# Fitting a minibinder to a cyclic nucleotide-binding protein

The surface this binder covers is mostly helical and largely nonpolar: a long helix, a neighbouring group of phenylalanines and some flanking loop residues. It belongs to a cyclic nucleotide-binding domain-containing protein from Burkholderiales. The 81-residue minibinder meets it mainly through its third and fourth helices. All structures and binding effects here are inferred by computation, not observed.

Target sequence: MTTSTSGQNARDVSGLVAAIARNTEDGGLGKFLESFRWSVLDHYVKPLEMQRGHLLIAQGEHNRTLYFLESGDLKVDVKTPAGLVHLAILGPGTVVGEGSFFSNLPRNASVAVYSDCKVWEMSMPQFAALSREHPGVALALTQSLGAVLASRMLDVSKRLVVT

Starting binder: SEEEEEEEEEELFEEVKQFGISRETFEKILKKLKKLVEEGDVEGIKEFLLEHNDIGKPMALPIILVYLMKQLRREEEEEEQ

Predicted structure:
């Protein structure tokens, strides 16, 4: 009988870690990932698989959730009185939701699934638990998120990508 | 206005002090990050975040950075008018 152990694959973050490692340029999380144990995150995130066209983040929404992109692509759009403005396409190894996660203000843009994707969700309660139980990892993660903010913020004079 | 900015900075301090940051430390962080943001010094910001793990909790520095981003956007909008 092959009642294989099932149901535990949902928290295997190795695919996410690989995607982040491959994305090593200005907004990548890879430099900080090499300095700590990413397996710790598997208990503080939930996987989501979403099809093209679905909204991951809705402009104006009030929540403090981070999403880490393992595979597929996301697009960032903002609704204006003049119509929809397309801001960016984001590929694997990146994060969205970082703006409202830290500011506790409404989402300033929408994030939709551009091609079928897998993301990992971290809510504020999950981050709080990580910070309490593994403060060194939480610090390294927020330093990485700060670096992403810095890279995106300075592109903001031309393109508004921080969500 | 100066009064609005002072009120916003006081609200920001009230938010981040819960993470164990003194007013003196907050003012030093704000001054340094504001200069780096105004200069567009992305690498300097990244270095500052890595060097200052002993002056704030994980949330405080990114919260201050987001505030500065919003301030920069407001200044750009005023210049475009």
């Amino acid at each position: 009988m092959t009642t294989s152990t099932s149901g535990q694959n949902a928290r295997d973050v190795s695919g996410l870690v690989a995607a982040i490692a491959r994305n090593t340029e200005d907004g990548g999380l890879g430099k900080f990932l090499e300095s700590f144990r990413w397996s710790v995150l598997d208990h503080y995130v939930k996987p989501l698989e979403m099809q093209r066209g679905h909204l991951l983040i809705a402009q104006g929404e009030h929540n403090r959730t981070l999403y880490f992109l393992e595979s597929g692509d996301l697009k960032v759009d903002v609704k204006t009185p003049a119509g929809l403005v397309h801001l960016a396409i984001l590929g694997p190894g990146t994060v969205v939701g970082e703006g409202s996660f830290f500011s506790n203000l409404p989402r300033n843009a929408s994030v939709a699934v551009y091609s079928d994707c897998k993301v990992w969700e971290m809510s504020m309660p999950q981050f709080a638990a990580l910070s309490r139980e593994h403060p060194g990892v939480a610090l390294a993660l927020t330093q990485s998120l700060g670096a992403v903010l810095a890279s995106r913020m300075l592109d903001v004079s031309k393109r508004l990508v921080v969500t | 206005s100066e009064e609005e900015e002072e009120e916003e900075e006081e609200e920001l301090f009230e938010e981040v002090k819960q993470f164990g940051i003194s007013r003196e430390t907050f003012e030093k962080i704000l001054k340094k990050l504001k200069k780096l943001v105004e200069e567009g010094d992305v690498e300097g910001i990244k270095e500052f975040l890595l060097e200052h793990n002993d002056i704030g909790k994980p949330m405080a520095l990114p919260i201050i950075l987001v505030y500065l981003m919003k301030q920069l956007r407001r200044e750009e909008e005023e210049e475009e008018q």

Each candidate is made from the best design so far and compared with it.

## 1. p.Leu50Phe

With p.Leu50Phe, the design ranks far higher, and the change is kept. Both side chains reach from the binder's third helix to target Phe32, so the gain plausibly comes from pairing aromatic rings. Binder Pro58 and Met69 also pick up target Phe127 and Leu149, respectively.

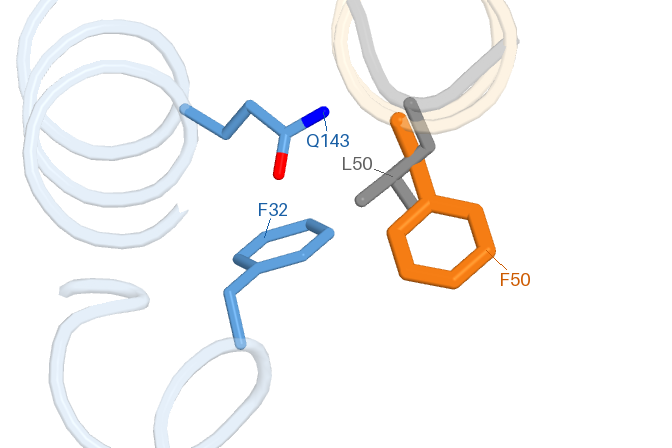
The p.Leu50Phe change beside target Phe32 and Gln143, with the old side chain gray, the new one orange and target residues blue. Each close-up shows one of several predicted models, with close polar atoms joined by dashes; the text follows the consensus of the predictions, so the two can differ.

## 2. p.Leu49Phe + p.Met59Lys

Combining p.Leu49Phe + p.Met59Lys sends computed binding sharply down. Binder Leu49 had rested on target Gly146 and made a backbone hydrogen bond to Gln143, while binder Met59 sat among target Phe101, Phe102 and Phe127. The variant cannot be placed reliably. Burying a charge among those rings is probably costly, but either change could be responsible.

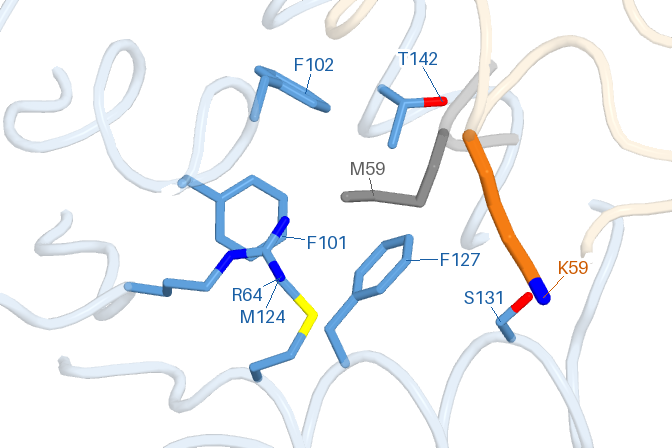
The p.Met59Lys change laid onto the earlier pose, with target Phe101, Phe102 and Phe127.

## 3. p.Glu4Arg

The charge reversal p.Glu4Arg leaves the ranking about the same and is not adopted. Neither side chain, out on the binder's first helix, touches the target consistently. Binder Pro58 loses target Phe127 at no evident cost.

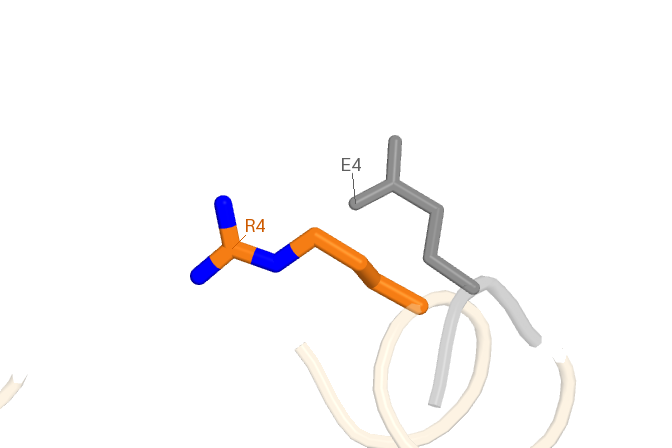
The p.Glu4Arg change, with no target residue near enough to draw.

## 4. p.Met59Phe

The p.Met59Phe candidate is predicted to bind far more weakly. The ring, on the binder's fourth helix, keeps target Phe102 and Phe127 but trades Phe101 for Met124. Binder Pro58 loses target Phe127 and its backbone hydrogen bond to Thr142, and binder Met69 leaves target Leu149. A rigid ring may fit poorly where methionine can bend.

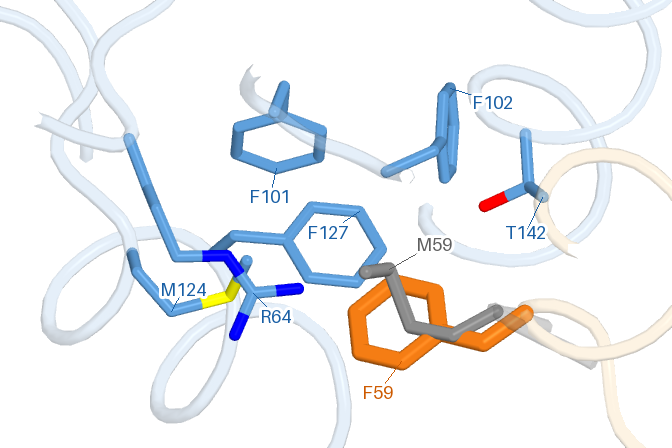
The p.Met59Phe change among target Phe101, Phe102, Met124 and Phe127.

## 5. p.Pro62Leu

A turn further along, p.Pro62Leu ranks far lower. Leucine keeps proline's contacts with target Phe102 and Thr142 and adds Leu145 and Gly146. However, binder Pro58 again loses target Phe127 and the hydrogen bond to Thr142, while binder Met59 loses target Phe101. The added bulk seems to displace its neighbours without replacing the polar link.

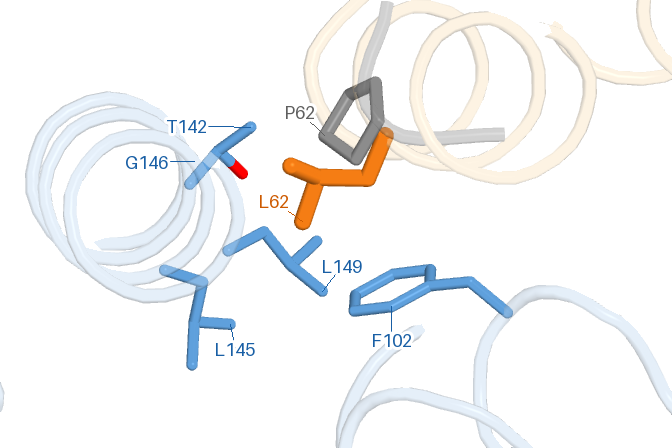
The p.Pro62Leu change with target Phe102, Thr142, Leu145 and Gly146.

## 6. p.Phe50Met

After p.Phe50Met, computed binding drops steeply, so phenylalanine stays. Methionine still meets target Phe32 and even adds Gln143. With both leucine and methionine faring much worse here, the aromatic ring itself appears to matter.

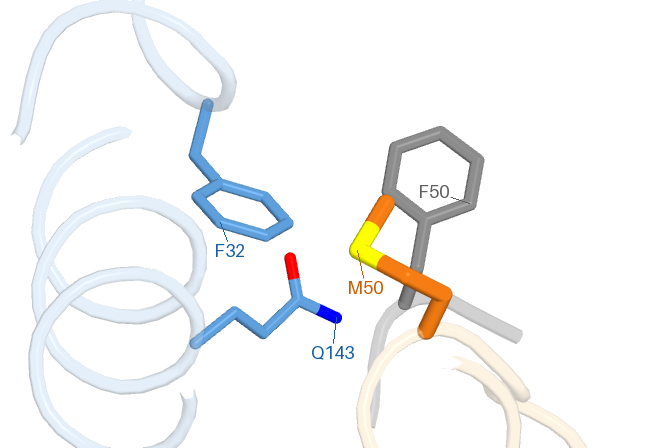
The p.Phe50Met change next to target Phe32 and Gln143.

## 7. p.Val66Met + p.Lys70Met

The candidate with p.Val66Met + p.Lys70Met is predicted to bind more tightly, and both fourth-helix changes carry forward. Binder Met66 retains valine's contacts with target Ser103 and Leu149 and extends to Gly99, Phe102 and Val162. Binder Met70 lies against target Leu105, as lysine did, and adds Ser103. Long, uncharged side chains probably fill this mostly nonpolar patch better, though neither can be credited alone.

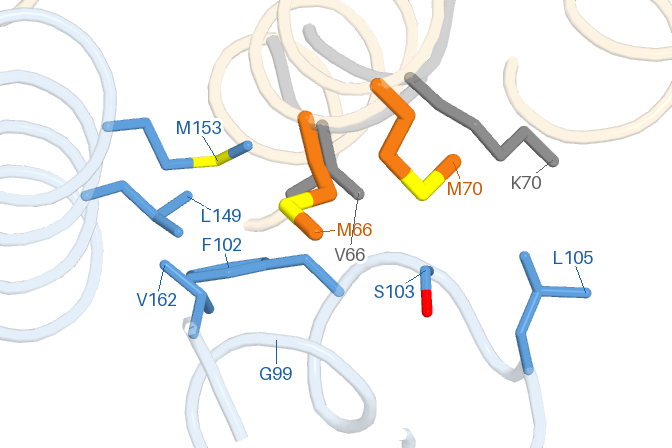
The p.Val66Met + p.Lys70Met changes with target Gly99, Phe102, Ser103, Leu105, Leu149 and Val162.

## 8. p.Val42Ser

Introducing p.Val42Ser leaves computed binding essentially unchanged, and valine is retained. From the binder's third helix, serine touches target Ala150 and Leu154 just as valine does, suggesting that this position depends little on a hydrophobic side chain.

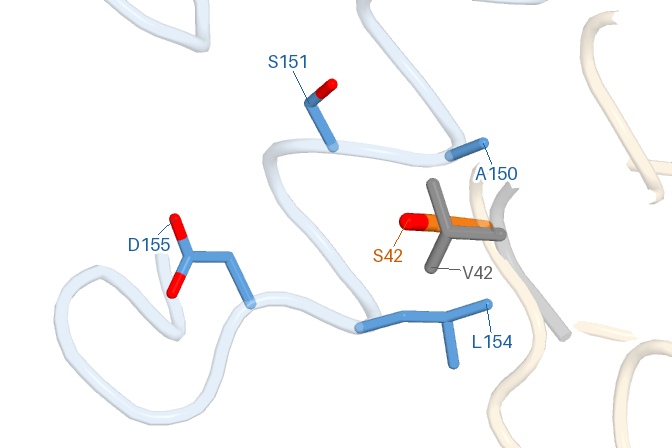
The p.Val42Ser change near target Ala150, Ser151, Leu154 and Asp155.

## 9. p.Ile45Met + p.Arg73Glu

The pair p.Ile45Met + p.Arg73Glu ranks lower. Binder position 45 meets target Ala150 either way. Binder Arg73 had leaned on target Met153 and hydrogen-bonded to the backbones of Met153 and Leu160, whereas glutamate only grazes Leu160. Binder Leu65 also loses target Gly146. Giving up those hydrogen bonds may outweigh relieving the repulsion from target Arg159, but the two changes are not tested separately.

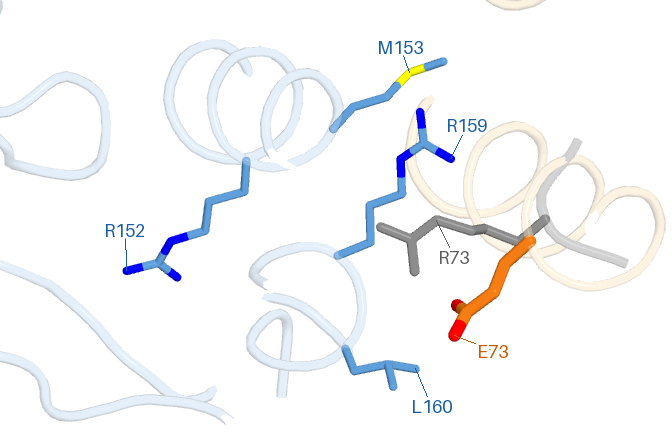
The p.Arg73Glu change with target Arg152, Met153, Arg159 and Leu160.

## 10. p.Met59Leu

With p.Met59Leu, the design is predicted to bind much more weakly. Leucine stays against target Phe102 and Phe127 and exchanges Phe101 for Met124. That small shift hardly explains so large a penalty, though a branched side chain may be the wrong shape for this pocket.

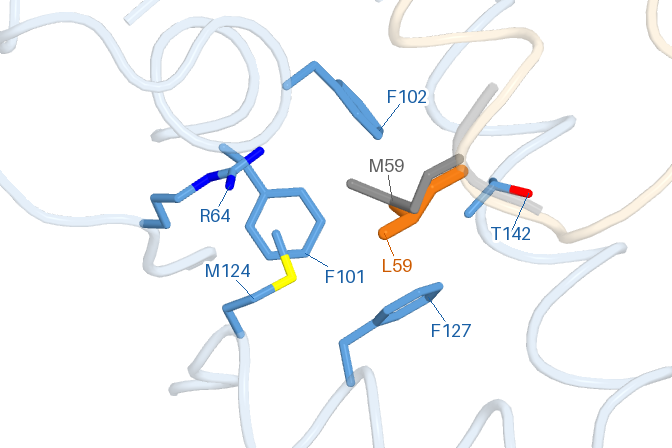
The p.Met59Leu change among target Phe101, Phe102, Met124 and Phe127.

## 11. p.Met59Gln

The p.Met59Gln candidate ranks far lower. Glutamine keeps target Phe127 and hydrogen-bonds to Ser131, but abandons Phe101 and Phe102. Binder Asn53, Pro58 and Met70 lose target Leu139, Phe127 and Ser103, respectively, while binder Glu15 gains a salt bridge to target Arg64. The new polar interactions apparently cannot repay the lost nonpolar packing.

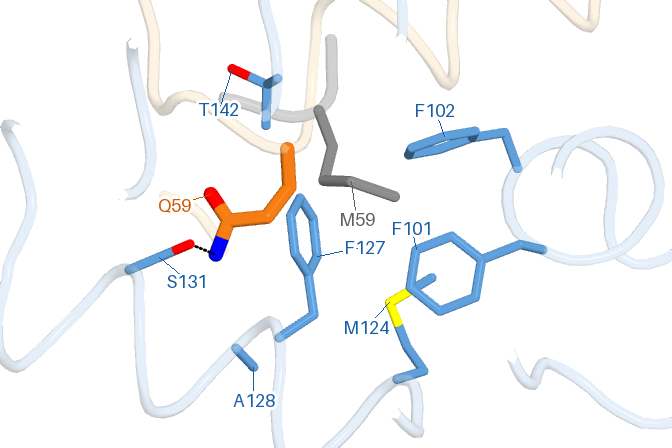
The p.Met59Gln change with target Phe101, Phe102, Phe127 and Ser131.

## 12. p.Pro62Asn

With p.Pro62Asn, computed binding goes up, giving a new best design so far. Asparagine keeps target Phe102 and hydrogen-bonds to the backbone of Thr142, a residue proline simply rested against.

The surroundings rearrange too. Binder His52 gains a backbone hydrogen bond to target Gln143, and binder Val37 and Ile55 reach target Met153 and Phe127, respectively. Binder Asn53 releases target Leu139, and binder Pro58 loses target Phe127 and its bond to Thr142. Leucine at position 62 also cost that bond, but asparagine supplies a replacement, which may explain their opposite outcomes.

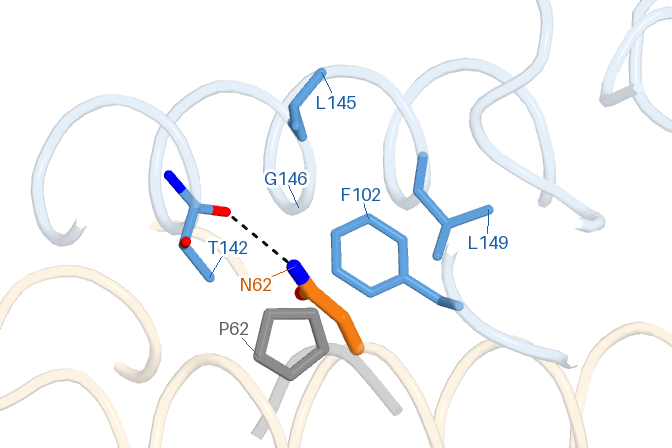
The p.Pro62Asn change with target Phe102, Thr142, Leu145 and Gly146.

## 13. p.Met59Phe

Tried on this updated design, p.Met59Phe ranks lower. Binder Met59 now touches target Phe102, Phe127 and Thr142; the ring drops Thr142 and adds Phe101 and Met124. Binder Pro58 gains target Thr142, but binder His52 loses its hydrogen bond to target Gln143, and binder Ile55 leaves target Phe127 and Ala138. Reaching target Phe101 is evidently not enough, and the ring again seems to disturb its neighbours.

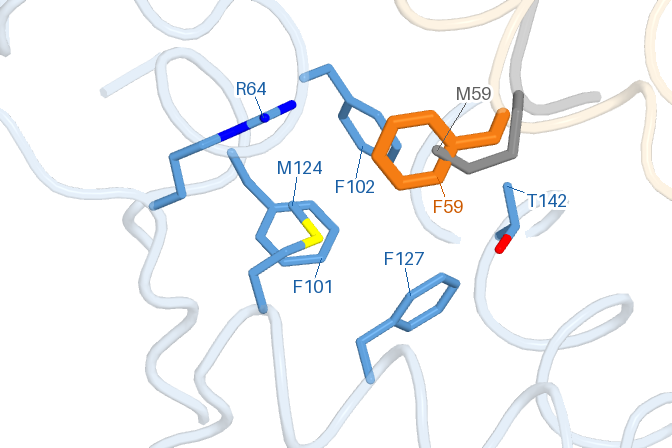
The p.Met59Phe change with target Phe101, Phe102, Met124, Phe127 and Thr142.

## 14. p.Ile45Lys

The change p.Ile45Lys brings computed binding far down. Binder Ile45 had covered target Ala150, and the lysine variant has no dependable modelled position on the target. A charge is probably unwelcome against that nonpolar spot, though there are no new contacts to confirm it.

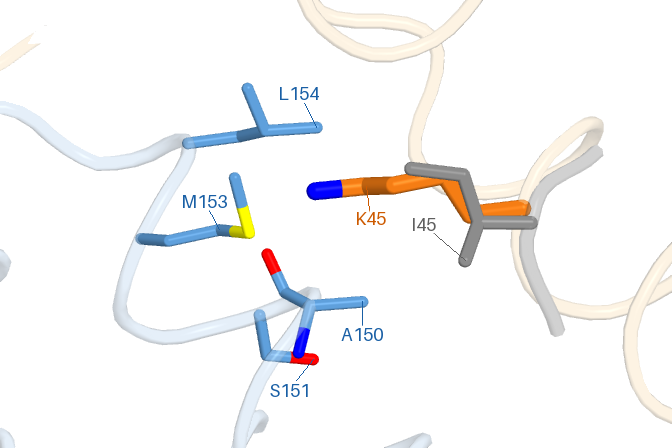
The p.Ile45Lys change laid onto the earlier pose, with target Ala150, Met153 and Leu154.

## 15. p.Asp54Val + p.Met69Arg

The p.Asp54Val + p.Met69Arg candidate is predicted to bind more weakly. Asp54, in a binder loop, had brushed target Leu139, and valine finds no lasting partner. Binder Arg69 keeps methionine's contacts with target Met153 and Val162 but loses Arg159, perhaps through charge repulsion. Binder His52 and Ile55 lose the same partners as in candidate 13, and Pro58 again gains target Thr142. Either change could account for the decline.

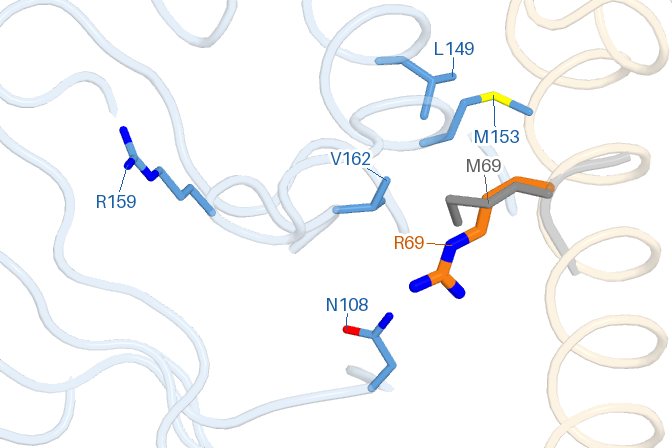
The p.Met69Arg change near target Met153, Arg159 and Val162.

## The resulting design

The best design overall is candidate 12, carrying p.Leu50Phe + p.Pro62Asn + p.Val66Met + p.Lys70Met. It ranks far higher than the starting binder, and its interface is predicted with confidence.

Final binder: SEEEEEEEEEELFEEVKQFGISRETFEKILKKLKKLVEEGDVEGIKEFLFEHNDIGKPMALNIILMYLMMQLRREEEEEEQ

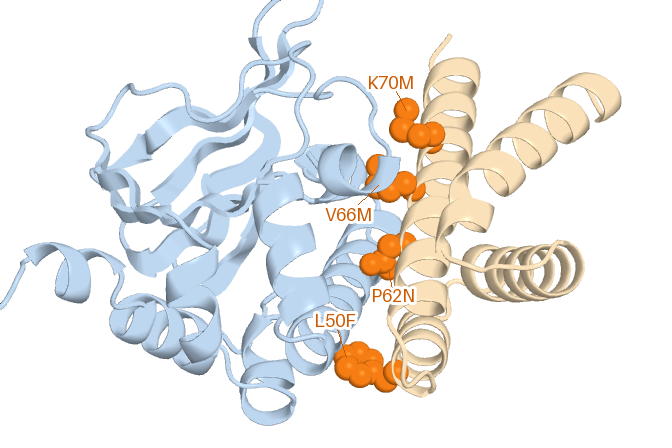
The whole final complex, with the target pale blue, the binder pale orange and side chains that differ from the start as orange spheres.

## What this target wants from a binder

The predictions favor closely fitted nonpolar side chains, supported by hydrogen bonds to the target's backbone. Binder position 50 does best with an aromatic ring against target Phe32. Position 59 prefers flexible methionine beside target Phe102 and Phe127, over phenylalanine, leucine or glutamine. At position 62, the favored residue is asparagine, which can bond to the backbone of target Thr142. Methionines at binder positions 66 and 70 are favored as a pair around target Ser103 and Leu105.

Binder position 45 is best kept nonpolar against target Ala150. Paired changes argue more tentatively for retaining binder Leu49, Met69 and Arg73, whereas positions 4 and 42 tolerate the substitutions tried. The predictions discourage charge against nonpolar patches, and bulk that gains contacts for one side chain while costing its neighbours theirs.